Engineer: A helical tyrosine, approached by several binder side chains, marks our site on a bacterial large polyvalent protein-associated domain-containing protein. The binder is a nanobody.

The target, possibly one domain of the protein, is: MGIEEILQRDSKYKYMLLGRMQSDCEYYLGFGNRNQSRLWAGNEEKQIEYMKQLYNSFDEDEKPQWLSMSQILDYARQMIPSAE

The starting nanobody is: QVQLQESGGGLVQPGGSLRLSCAASGFTFSDYYESWVRQAPEKGLEWVSTINPHSFYAYYKDSVKGRFTVSRDNAKNTLYLQMNSLKPEDAAQYYCARGRSLLGASSLGRLPLRGQGTQVTVSS

How do they meet?

Analyst: All structures and binding effects here are computed, and would need experiments to confirm them. Numbering is sequential along each chain, with no antibody scheme. That tyrosine is target Tyr27, touched by the binder's framework Trp47, CDR2 Tyr59 and CDR3 Leu102. CDR2 covers much of the helical face from target Met16 to Tyr27, and target Phe31 lies in an adjoining loop. Every substitution is in the binder, and each mutant is compared with the template, meaning the best design so far.

Engineer: True or false: the mutant with p.Ser55Gly and p.Tyr59Leu binds less tightly than the starting template.

Analyst: True, it is predicted to bind far less tightly. In the template's CDR2, Ser55 rests against target Met16, while Tyr59 hydrogen-bonds to target Asp24 and touches target Ser23, Tyr27 and Arg38. The mutant has no reliable pose. Leucine lacks both ring and hydroxyl, but this pair alone cannot separate the substitutions.

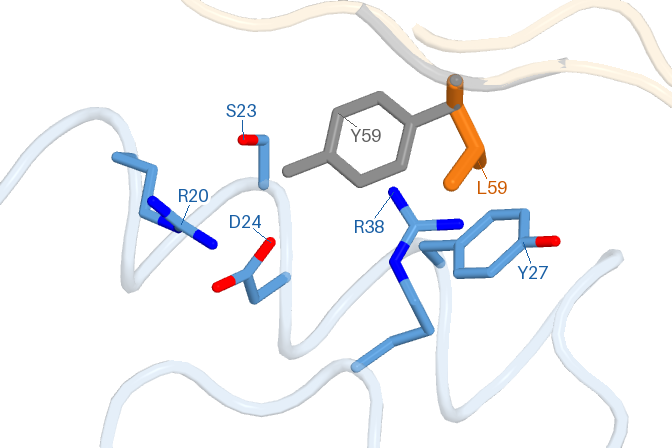
Here p.Tyr59Leu is overlaid on the template's pose, old side chain gray and new orange, with target Ser23, Asp24, Tyr27 and Arg38 in blue. Here and below, any dashes link polar atoms that lie close in one sampled model; a bond that most other predictions lack is treated as absent in the text.

Engineer: Is p.Ala105Pro expected to enhance or reduce affinity?

Analyst: It is expected to reduce it sharply. Ala105, in CDR3, only grazes target Phe31, and the mutant cannot be placed with confidence. So small a contact does not explain the loss. Proline restricts the backbone, perhaps unfavorably for this template's loop.

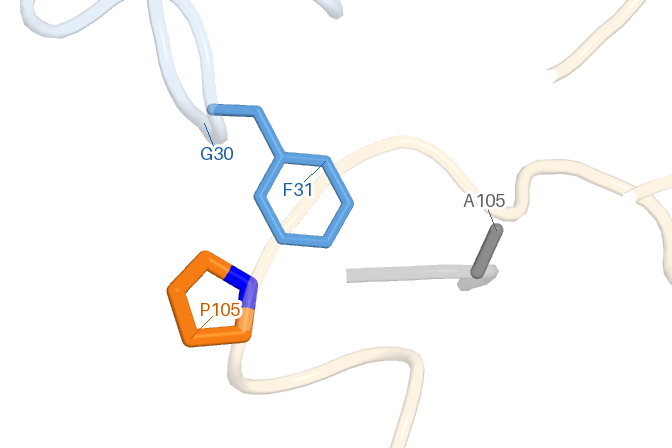
The p.Ala105Pro mutant is overlaid on the template's pose beside target Gly30 and Phe31.

Engineer: Would p.Ser55Thr with p.Leu103Thr make the binder better?

Analyst: Probably not; it looks far worse, with no dependable predicted pose. Threonine adds a methyl where Ser55 meets target Met16, and puts a polar, branched side chain at CDR3 position 103, where leucine has no lasting target contact. Either could be responsible.

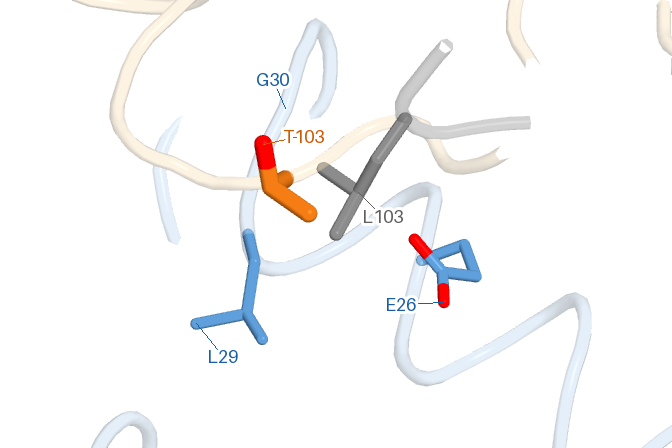
The p.Leu103Thr substitution appears with target Glu26, Leu29 and Gly30.

Engineer: Does p.Ser106Met give the target a stronger partner than the template?

Analyst: No, a much weaker one is predicted. Ser106 in CDR3 has no consistent contact with the target, and the methionine mutant finds no convincing pose. The contacts leave this unexplained.

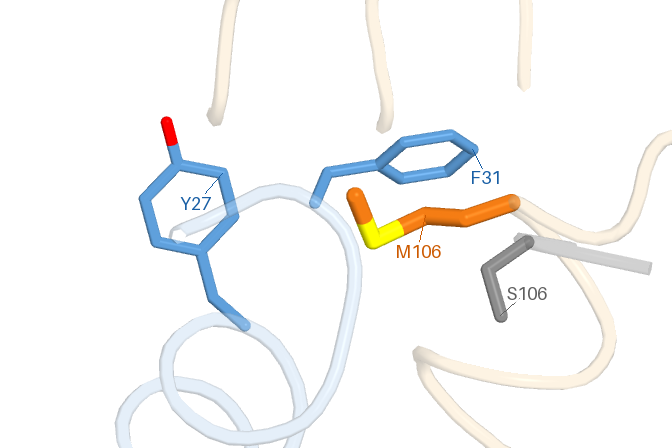
The p.Ser106Met mutant is superimposed on the template's pose near target Tyr27 and Phe31.

Engineer: True or false: the p.Asn52Ser mutant binds less tightly than the template.

Analyst: True, by a wide predicted margin. Asn52 in CDR2 hydrogen-bonds to the backbone of target Gly19 and to target Ser23, a helical turn apart. With serine, the binder's placement is uncertain. A short hydroxyl side chain probably cannot bridge both partners as the amide does.

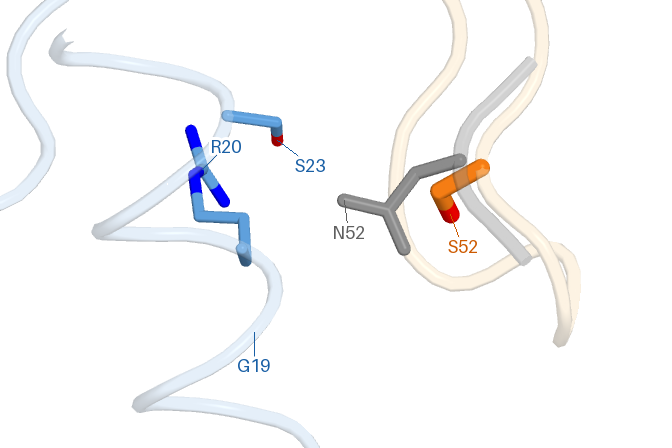
The p.Asn52Ser mutant is laid over the template's pose by target Gly19, Arg20 and Ser23.

Engineer: Is p.Tyr57Leu with p.Leu102Phe expected to raise or lower affinity?

Analyst: It is expected to lower it greatly. Tyr57 in CDR2 lies against target Arg20 and hydrogen-bonds to it. Binder Leu102 touches target Glu26 and Tyr27, with a backbone hydrogen bond to that glutamate. No trustworthy pose remains. Losing a flat ring beside arginine could hurt, as could crowding the helix with phenylalanine.

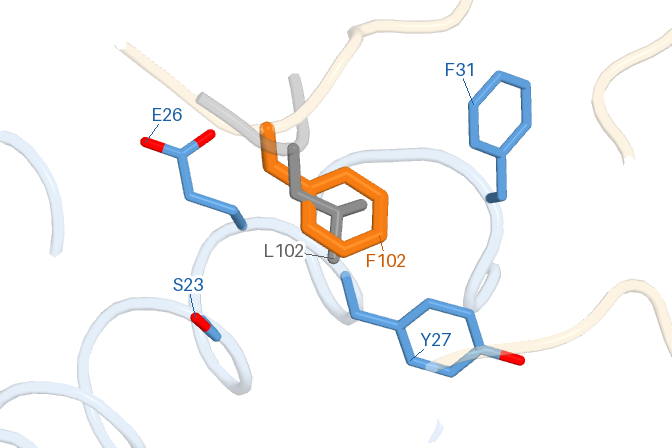
The p.Leu102Phe substitution is shown with target Ser23, Glu26, Tyr27 and Phe31.

Engineer: Would p.Tyr59Leu alone improve the binder?

Analyst: Probably not; it is predicted to be far worse. The pose becomes unreliable even with binder Ser55 intact. Tyr59 hydrogen-bonds to both side chain and backbone of target Asp24 and spreads its ring along the helix. Leucine offers no such bonding and less surface, which likely explains the loss.

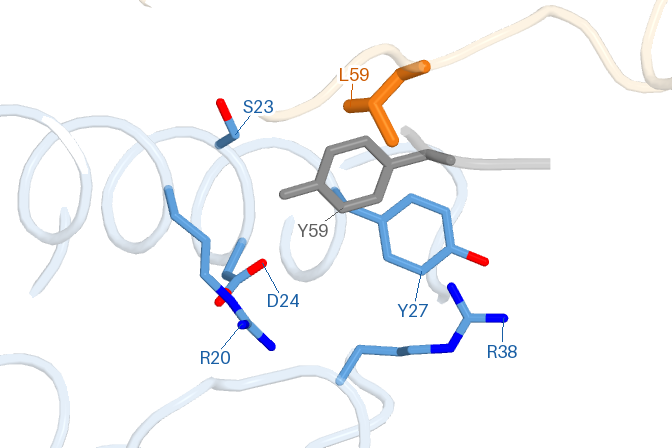
The p.Tyr59Leu substitution appears among target Arg20, Ser23, Asp24, Tyr27 and Arg38.

Engineer: Does the target get a stronger partner with p.Ser106Thr?

Analyst: No, a weaker one in the prediction, though the drop is smaller than with methionine. Ser106 has no stable contact to lose, yet the mutant has no clear placement. Branching near the backbone might disturb CDR3, but the contacts do not establish that.

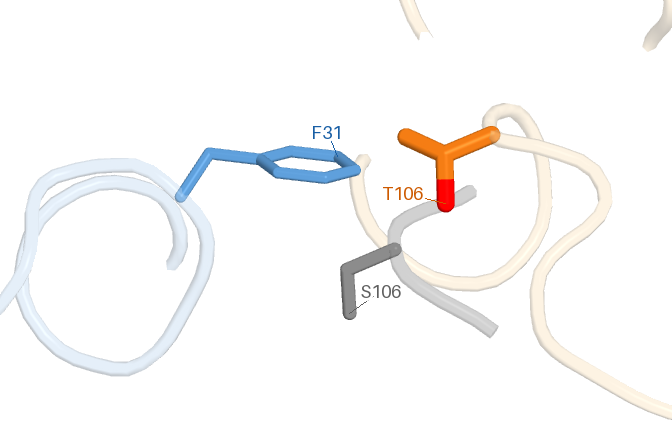
The p.Ser106Thr mutant is overlaid on the template's pose near target Phe31.

Engineer: True or false: p.Leu103His loosens binding relative to the template.

Analyst: True, modelled binding is far weaker. Leu103 does not steadily engage the target, and histidine leaves the pose unresolved. The effect may be indirect, with a more polar residue altering the loop beside binder Leu102.

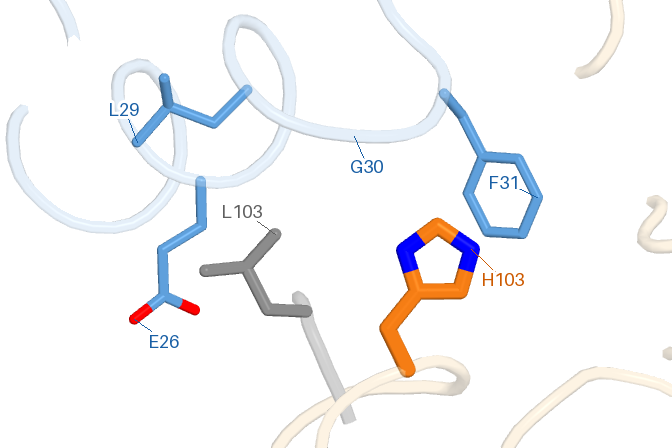
The p.Leu103His mutant is superimposed on the template's pose with target Glu26, Leu29, Gly30 and Phe31.

Engineer: Should we expect p.Tyr33Phe to enhance or reduce affinity?

Analyst: Expect a large reduction. Tyr33 in CDR1 sits against target Ser23, and the mutant has no credible pose. Only the hydroxyl is removed, so it appears to matter, although no hydrogen bond from it to the target is modelled to explain why.

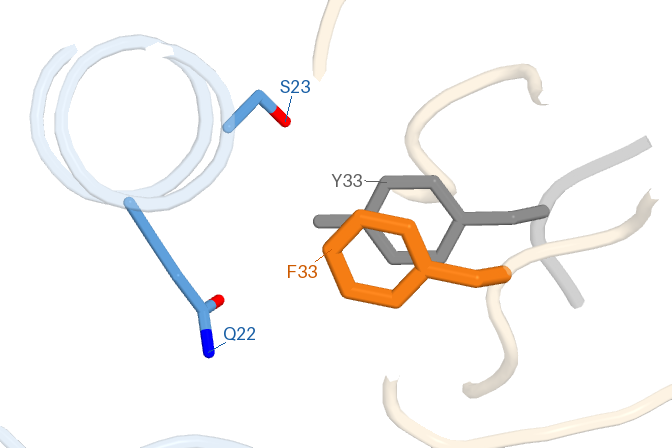
The p.Tyr33Phe substitution is shown beside target Gln22 and Ser23.

Engineer: Would p.Ser55Lys plus p.Leu102Glu make a better binder?

Analyst: Probably not; the prediction is far worse, with no settled pose. Lysine brings a long, positive side chain to the contact with target Met16, near target Arg20. Glutamate replaces a nonpolar contact beside target Glu26 and Tyr27. Like charges could repel at either place, and their shares are unknown.

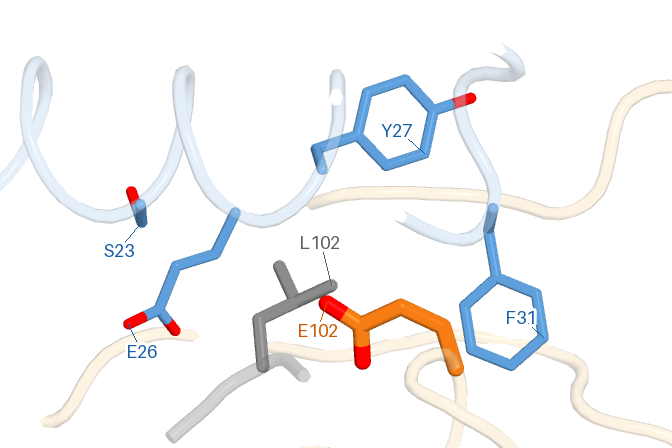
The p.Leu102Glu substitution is laid over the template's pose by target Ser23, Glu26, Tyr27 and Phe31.

Engineer: Does p.Ser106Gln offer the target a stronger partner?

Analyst: No, a roughly equivalent one is predicted, so the template stays. Unlike serine, Gln106 reaches target Phe31, touching it and hydrogen-bonding to its backbone. Elsewhere, binder Ser55 gains contact with target Arg20, while binder Tyr57 loses its hydrogen bond to that arginine. These shifts may offset each other. Since glutamine is tolerated, length alone seems not to be methionine's problem.

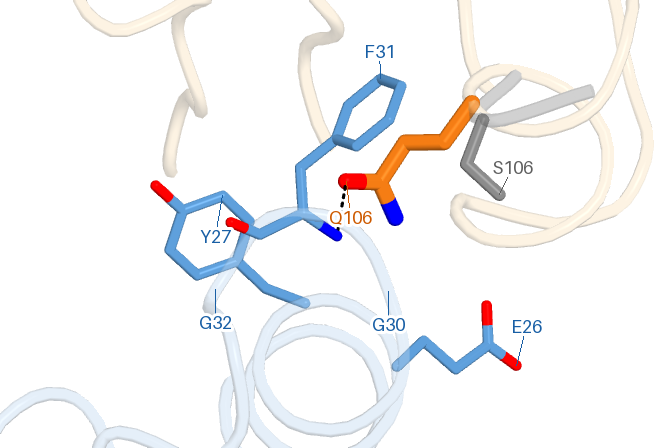
The p.Ser106Gln substitution appears with target Tyr27, Gly30, Phe31 and Gly32.

Engineer: True or false: the p.Leu103Pro mutant binds less tightly than the template.

Analyst: False; it is predicted to bind far more tightly, and it becomes the template. Where leucine has no persistent contact, Pro103 just brushes target Phe31, too little to explain the gain. Proline's ring limits backbone rotation and may hold CDR3 in a shape suited to binding, a constraint that neither threonine nor histidine supplies.

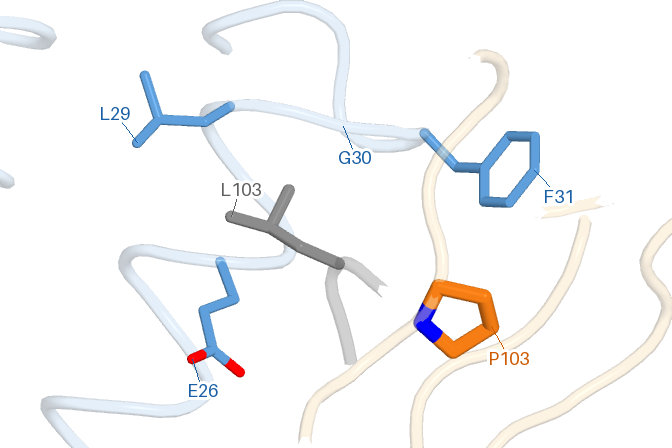
The p.Leu103Pro substitution is shown with target Glu26, Leu29, Gly30 and Phe31.

Engineer: On this template, is p.Ala105Pro expected to enhance or reduce affinity?

Analyst: It is expected to enhance it, and the template now carries both prolines. Alanine's glancing touch on target Phe31 becomes packing against target Gly30 and Phe31. Proline's nonpolar ring suits an aromatic neighbor and the open surface at a glycine. The same substitution fares far worse alongside binder Leu103, so its benefit depends on Pro103, which plausibly positions the loop for it.

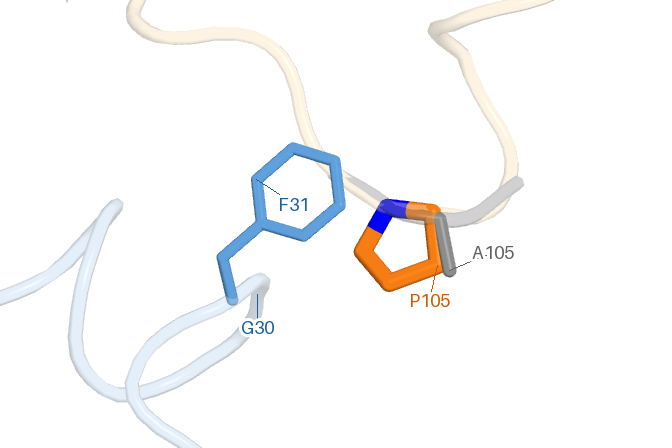
The p.Ala105Pro substitution appears beside target Gly30 and Phe31.

Engineer: Would p.Tyr57Arg with p.Leu102Glu improve the binder?

Analyst: Probably not; it looks far worse, and no reliable complex is predicted. In this template, Tyr57 leans on target Arg20 without a hydrogen bond, while binder Leu102 touches target Tyr27 and bonds through its backbone to target Glu26. Each substitution would put a charge beside a like one, so repulsion is plausible, though neither is isolated.

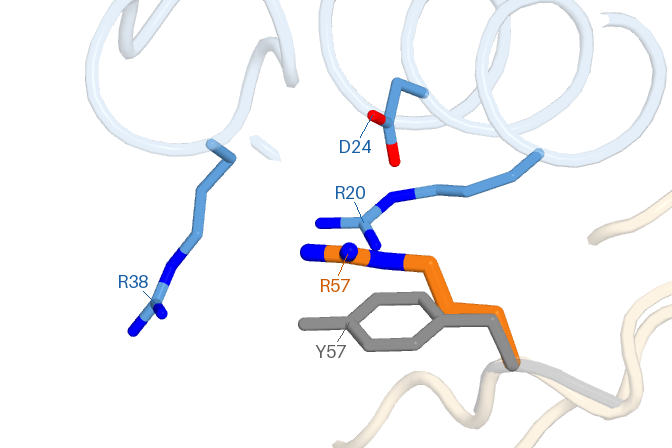
The p.Tyr57Arg substitution is overlaid on the template's pose near target Arg20, Asp24 and Arg38.

Engineer: Do p.Phe56Gly and p.Tyr57Phe give the target a stronger partner than the template?

Analyst: Yes, a stronger one is predicted, and both join the template. CDR2 position 56 has no regular target contact as either residue, and Phe57 keeps a ring against target Arg20, suggesting the hydroxyl is dispensable. Binder Ser55 gains contact with that arginine, while binder Leu108 loses contact with target Phe31. Glycine may let CDR2 turn more easily, but neither substitution can be credited alone.

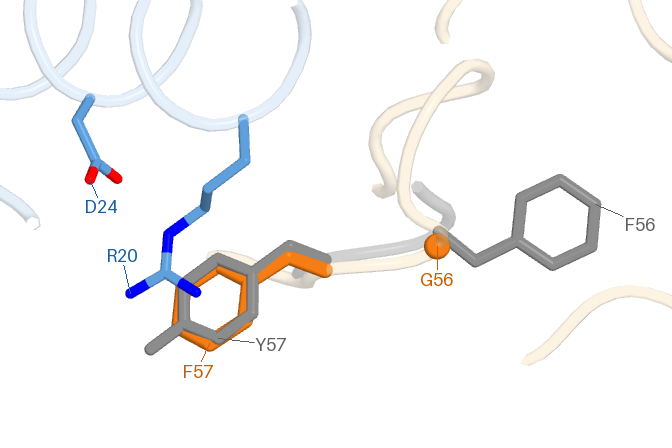
The p.Phe56Gly and p.Tyr57Phe substitutions are shown with target Arg20 and Asp24.

Engineer: True or false: the p.His54Glu mutant binds less tightly than the template.

Analyst: True, its computed binding is far weaker. His54 in CDR2 nestles against target Gly19 and Trp66. Glutamate keeps no steady contact, and the binder adopts a different pose. A flexible, negative side chain is probably a poor replacement for a flat ring beside tryptophan.

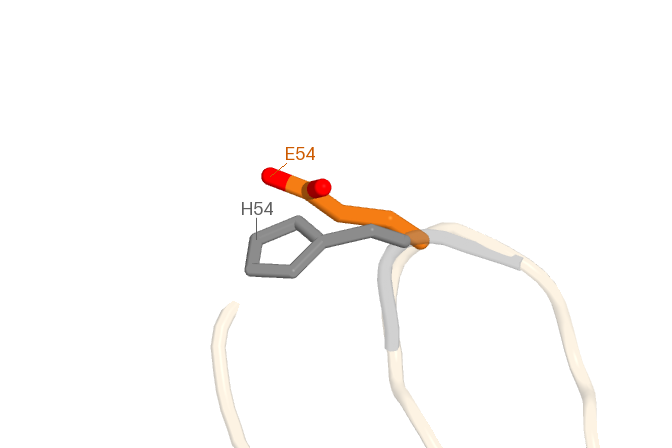
The p.His54Glu substitution is shown with the template laid onto the new pose, with no target residue close enough to draw.

Engineer: Which design is best overall?

Analyst: The one carrying p.Phe56Gly, p.Tyr57Phe, p.Leu103Pro and p.Ala105Pro. It is predicted to be far better than the start, with a confidently modelled interface.

Its sequence is: QVQLQESGGGLVQPGGSLRLSCAASGFTFSDYYESWVRQAPEKGLEWVSTINPHSGFAYYKDSVKGRFTVSRDNAKNTLYLQMNSLKPEDAAQYYCARGRSLPGPSSLGRLPLRGQGTQVTVSS

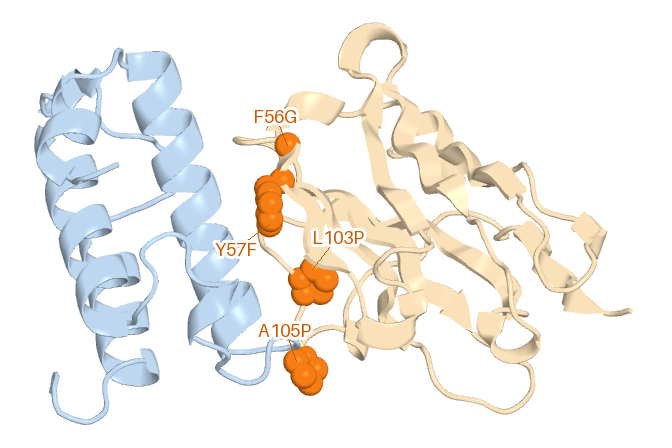
The whole complex shows the target in pale blue and the binder in pale orange, with side chains that differ from the start as orange spheres.

Engineer: What does this target want from a binder?

Analyst: The predictions favor rings and well-placed hydrogen bonds along the helix. In the binder, that means Tyr59 bonding to target Ser23 and Asp24, Asn52 bridging target Gly19 and Ser23, His54 against target Trp66, and Tyr33 with its hydroxyl intact. Binder Trp47 covers target Tyr27 and Phe31, though no mutant tests it.

They also favor a small serine at binder position 55, glycine at 56, an aromatic ring at 57 and leucine at 102, although all that evidence comes from paired substitutions. In CDR3, they favor proline at 103 and, with that present, proline at 105 against target Gly30 and Phe31.

They argue against positive charge near target Arg20, negative charge near target Glu26 or Trp66, histidine at binder position 103, and methionine or threonine at 106. Even CDR3 residues that scarcely meet the target can shift predicted binding greatly, so each substitution needs judging in the loop that carries it.